# Side-chain replacements in a minibinder against Arabidopsis 2-ODD-C23.2

Let us begin with an isoleucine. It sits between two prolines on a loop of our target, the homoarginine-6-hydroxylase 2-ODD-C23.2 of Arabidopsis thaliana, and it faces an 85-residue minibinder. Every structure here is computed, and whether a change helps or hurts binding is a prediction that no measurement has checked.

Target sequence: MVIYHRKVVFTYVRAKRFYHFLNIEMVTDFKSLLPVIDISPLLAKCDDFDMAEDAGVVEVVGKLDRACRDVGFFYVIGHGISDDLINKVKEMTHQFFELPYEEKLKIKITPTAGYRGYQRIGVNFTSGKQDMHEAIDCYREFKQGKHGDIGKVLEGPNQWPGNPQEYKDLMEKYIKLCTDLSRNILRGISLALGGSPYEFEGKMLRDPFWVMRIIGYPGVNQENVIGCGAHTDYGLLTLINQDDDKTALQVKNVDGDWIPAIPIPGSFICNIGDMLTILSNGVYQSTLHKVINNSPKYRVCVAFFYETNFEAEVEPLDIFKEKHPRKETSQVAKRVVYGQHLINKVLTTFANLVENS

Starting binder sequence: SEKVEVEIESDDPGVLEWAVVYIKKMAERYGAEVKVKKKDGKVEVTVKGLSPEVAEKIAERVKYVAKYFGLKVKIEIDGKEYPLS

Our isoleucine is target Ile262, part of a hydrophobic surface with Leu33, Val36, Tyr75, Ile77, Pro260, Ile264 and Pro265. Beside it runs a polar target loop, Asp244 to Thr247. The binder covers this site with two helices. We compare each mutant with its parent, meaning the best design so far.

1. Arg61His, in the binder's second helix, is predicted to be neutral. The arginine rests against target Asp245, whereas the histidine finds no lasting partner. The binder shifts, and its Asp11 forms a salt bridge with target Lys16, which may offset the loss. We keep the parent.

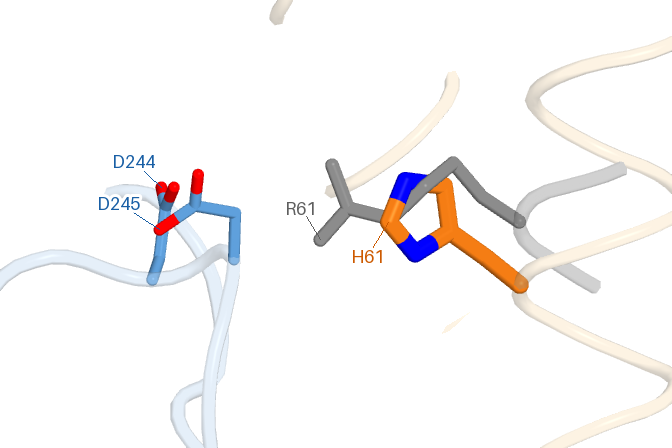
Arg61His beside target Asp244 and Asp245, with the old side chain in gray, the new one in orange and target residues in blue. Dashes in these pictures mark polar contacts in a single prediction; the discussion ignores those that don't recur across predictions.

2. At the same position, Arg61Tyr is predicted to be strongly deleterious. Where arginine lies against target Asp245, tyrosine leaves us without a reliable placement of the binder, so contacts cannot tell us why. Arginine stays.

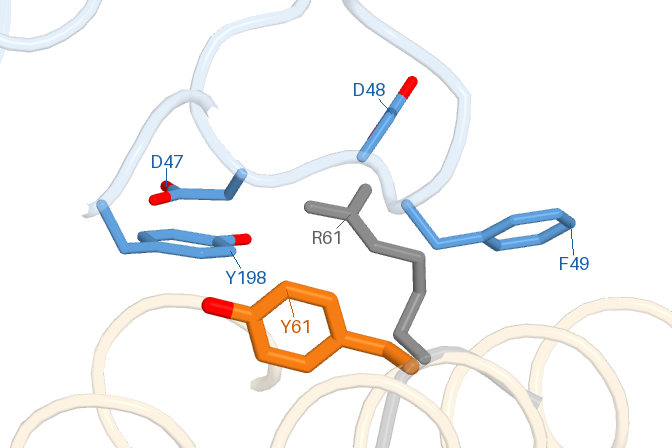
Arg61Tyr, with the old binder laid onto the new pose and target Asp47, Asp48, Phe49 and Tyr198 drawn.

3. This mutant combines Phe69Ala, at the end of the second helix, with Gly70Tyr in the following loop, and the prediction is neutral. Phenylalanine covers target Leu33, Pro260 and Ile262, while alanine only grazes the surface. In a shifted pose, the new tyrosine meets target Phe30 and Lys31. One replacement may compensate for the other, and neither is carried forward.

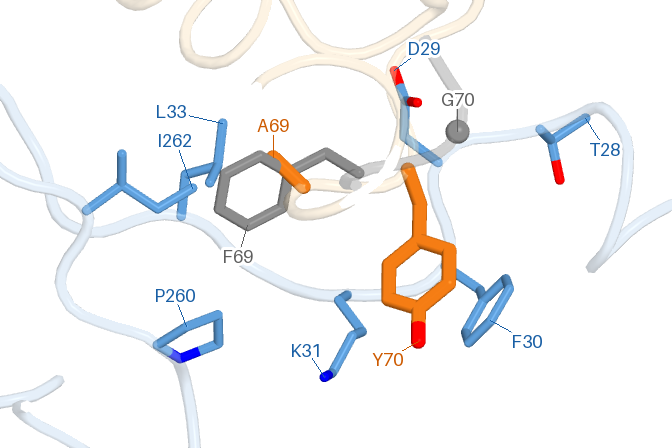
Phe69Ala and Gly70Tyr, with target Phe30, Lys31, Leu33, Pro260 and Ile262.

4. Tyr64Glu and Phe69Leu, both in the second helix, are together predicted to be strongly beneficial. Binder position 64 gives up a faint contact with target Thr247, and position 69 keeps target Ile262 but loses Leu33 and Pro260 as the binder moves. Such losses do not explain a gain. Glutamate may suit the nearby polar loop, or leucine may let the helix settle differently, but we cannot credit either alone. Both enter the new parent.

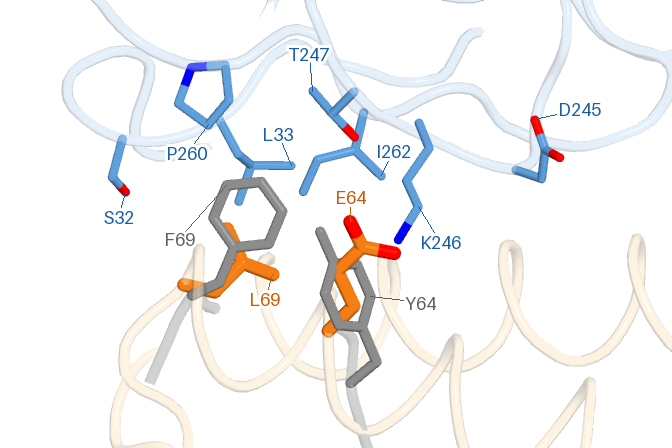
Tyr64Glu and Phe69Leu, with target Leu33, Lys246, Thr247, Pro260 and Ile262.

5. On that parent, Arg61Asn is predicted to be neutral. The shorter, uncharged side chain only brushes target Asp245, against which arginine rests. Meanwhile the binder shifts and its Glu64 pairs with target Lys246. As with histidine, the arginine contact appears dispensable, but the parent stands.

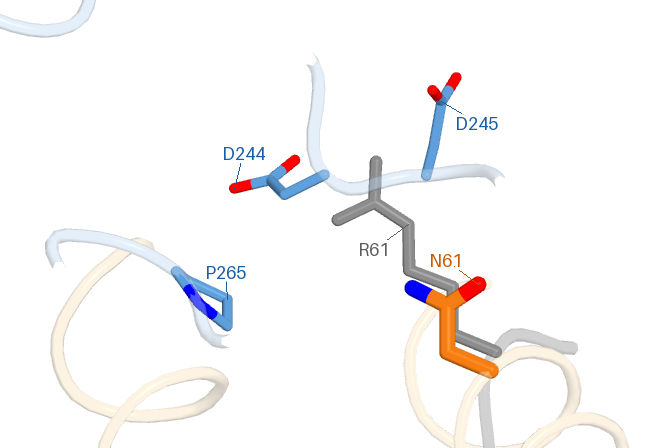
Arg61Asn near target Asp244, Asp245 and Pro265.

6. For Val65Tyr, in the second helix, the predicted effect is deleterious. Tyrosine retains valine's contact with target Ile262 and adds a hydrogen bond to target Thr247, while the pose changes. The added contact does not account for the result, although a hydroxyl that sheds water to enter an interface may not recover that cost. We keep valine.

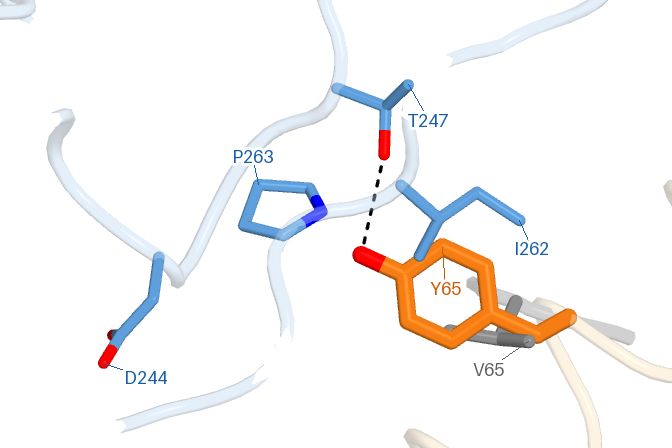
Val65Tyr with target Asp244, Thr247, Ile262 and Pro263.

7. Val65Trp, at the same position, is predicted to be strongly beneficial. The partner is still target Ile262, and this time the pose holds. Binder Asp12 also reaches target Phe30, and binder Arg61 settles against target Asp244. Plausibly the broad indole covers the isoleucine better than valine does, without tyrosine's hydroxyl to accommodate, so an aromatic ring alone seems insufficient. This mutant becomes the parent.

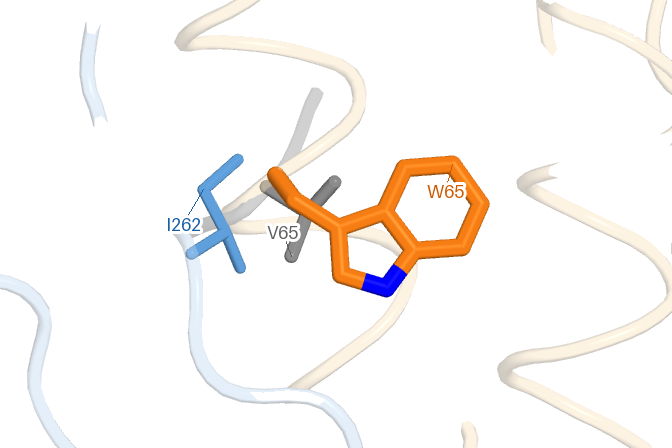
Val65Trp beside target Ile262.

8. A helical turn further along, Tyr68Phe is predicted to be neutral. Both rings lie on target Pro260 and Ile262. Phenylalanine also meets target Glu25, and its backbone forms a hydrogen bond with target Thr28. The hydroxyl apparently contributes little here, and the parent is unchanged.

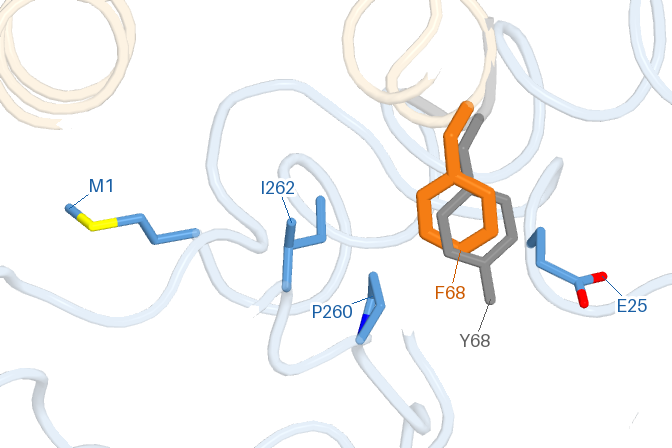
Tyr68Phe with target Met1, Glu25, Pro260 and Ile262.

9. In the first helix, Lys25Arg is predicted to be deleterious. Arginine keeps lysine's contacts with target Ile264 and Pro265 and adds Ile77. However, binder Arg29 loses its salt bridge with target Asp83, and binder Arg61 loses its packing against target Asp244. The charge is conserved, but the bulkier tip may disturb neighboring interactions. Lysine remains.

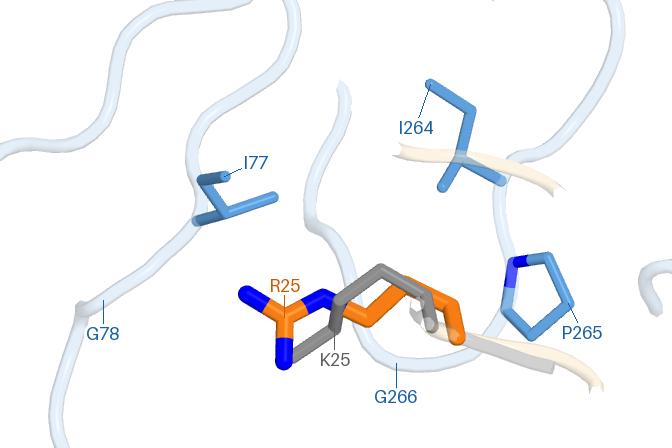
Lys25Arg with target Ile77, Gly78, Ile264, Pro265 and Gly266.

10. Back in the second helix, the prediction for Leu69Ala is strongly deleterious. Leucine spans target Leu33 and Ile262 in this parent, whereas alanine reaches only Leu33. The binder moves, its Trp18 losing target Ile262 and its Tyr22 losing target Pro265. Leucine probably helps seat both helices, and we retain it. Alanine's earlier neutral showing comes with Gly70Tyr and a different parent, either of which could mask the cost.

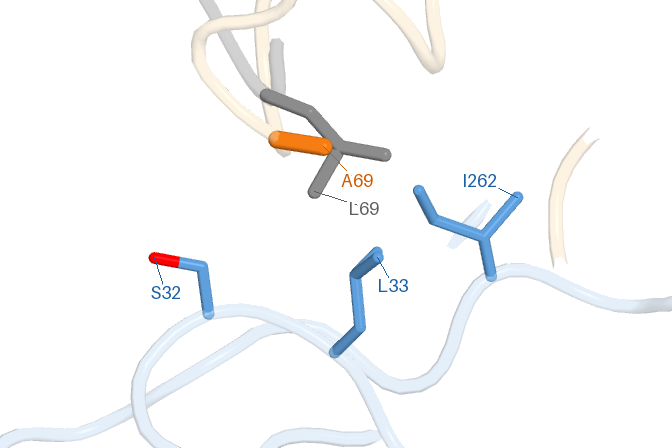
Leu69Ala with target Ser32, Leu33 and Ile262.

11. Tyr68Met, one residue away, is predicted to be slightly beneficial. Methionine preserves the ring's contacts with target Pro260 and Ile262 and extends to Thr247, although binder Asp12 leaves target Phe30. A flexible, nonpolar chain may follow this surface a little more closely than a rigid ring. We carry it forward.

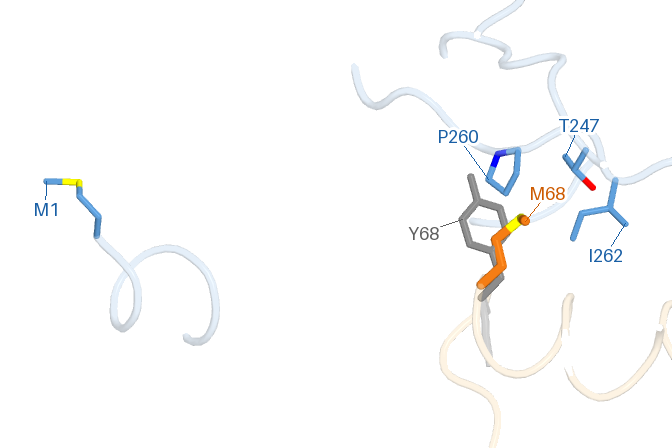
Tyr68Met with target Met1, Thr247, Pro260 and Ile262.

12. The first-helix replacement Trp18Tyr is predicted to be strongly deleterious. Both side chains touch target Leu33, Val36, Tyr75, Ile262 and Ile264, and tyrosine adds a hydrogen bond to the Ile262 backbone. Yet the binder shifts, and its Arg29 loses target Asp83 and Pro265. Having the same neighbors need not mean the same fit, and the smaller ring probably fills this hydrophobic patch less well. Tryptophan stays.

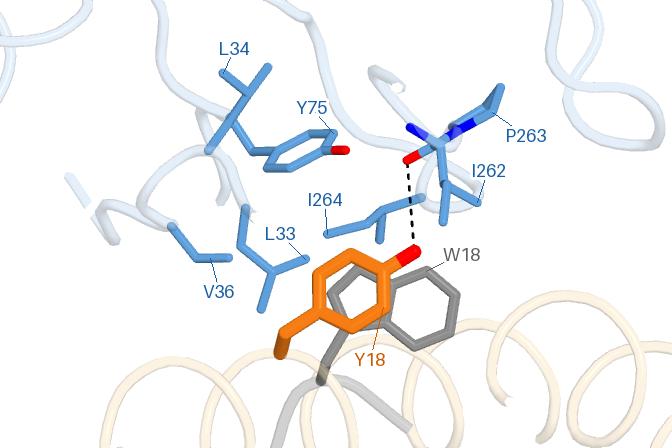
Trp18Tyr among target Leu33, Val36, Tyr75, Ile262 and Ile264.

13. Val21Tyr, on the next turn of that helix, is predicted to be strongly deleterious. Valine just skims target Val36, Ile77 and Ile264, while tyrosine presses against them. The binder is displaced, and its Trp18 loses target Tyr75. The salt bridges from binder Arg29 to target Asp83 and from binder Arg61 to target Asp244 also break. The ring may be wedging the helix out of place, and we keep valine.

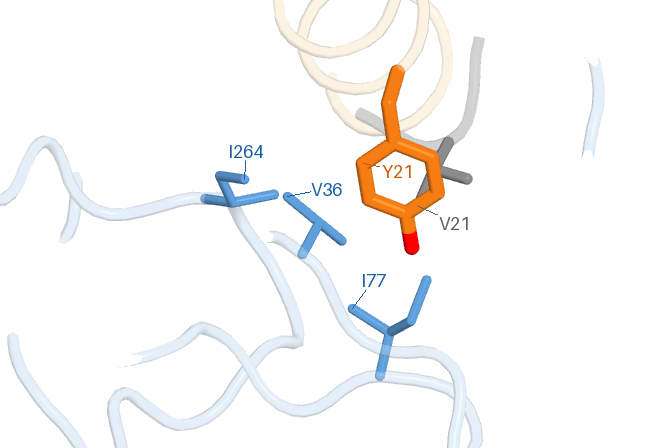
Val21Tyr facing target Val36, Ile77 and Ile264.

14. For Lys25Met, also in the first helix, the predicted effect is neutral. Methionine keeps lysine's contacts with target Ile264 and Pro265 and adds Ile77 and Gly266. Taken with the arginine mutant, this suggests that a slender chain matters more here than a positive charge. The parent stands.

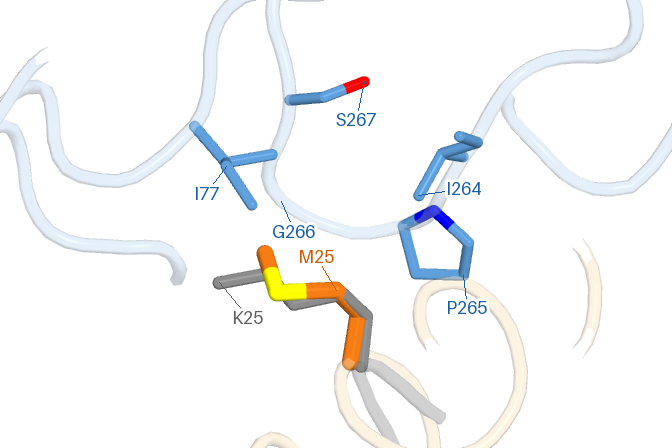
Lys25Met with target Ile77, Ile264, Pro265, Gly266 and Ser267.

The best design overall is mutant 11, which carries Tyr64Glu, Val65Trp, Tyr68Met and Phe69Leu relative to the start. It is predicted to bind far better than the starting design, and its interface is modelled with confidence.

Final binder sequence: SEKVEVEIESDDPGVLEWAVVYIKKMAERYGAEVKVKKKDGKVEVTVKGLSPEVAEKIAERVKEWAKMLGLKVKIEIDGKEYPLS

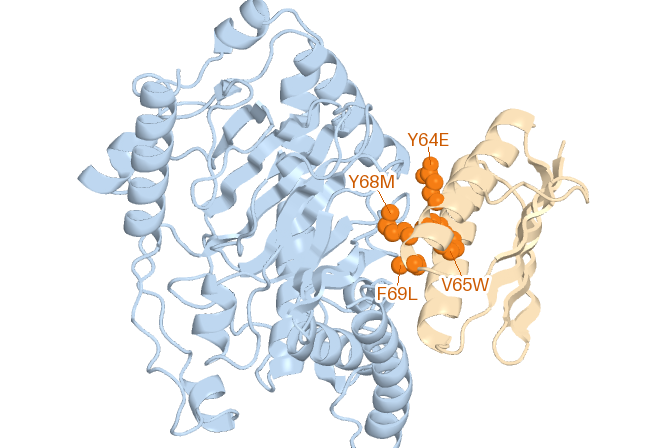
The whole final complex, with the target in pale blue, the binder in pale orange and the side chains that differ from the start as orange spheres.

So what does this target want? The predictions favor well-fitted nonpolar side chains around target Ile262: tryptophan at binder positions 18 and 65, leucine at 69 and, by a small margin, methionine at 68. Binder Tyr22 and Met26 cover target Pro265, together with a slender lysine or methionine at 25.

Around that core, the favored design pairs binder Arg29 with target Asp83 and Asp244, binder Arg61 with target Asp244, and binder Glu64 with target Lys246. None of these pairs is shown to be essential, and position 61 accepts histidine or asparagine in earlier parents.

On the binder, the predictions disfavor tyrosine at 18, 21, 61 and 65, arginine at 25, and alanine alone at 69. They favor preserving the fit of the whole hydrophobic core over adding a local contact or hydrogen bond at its expense.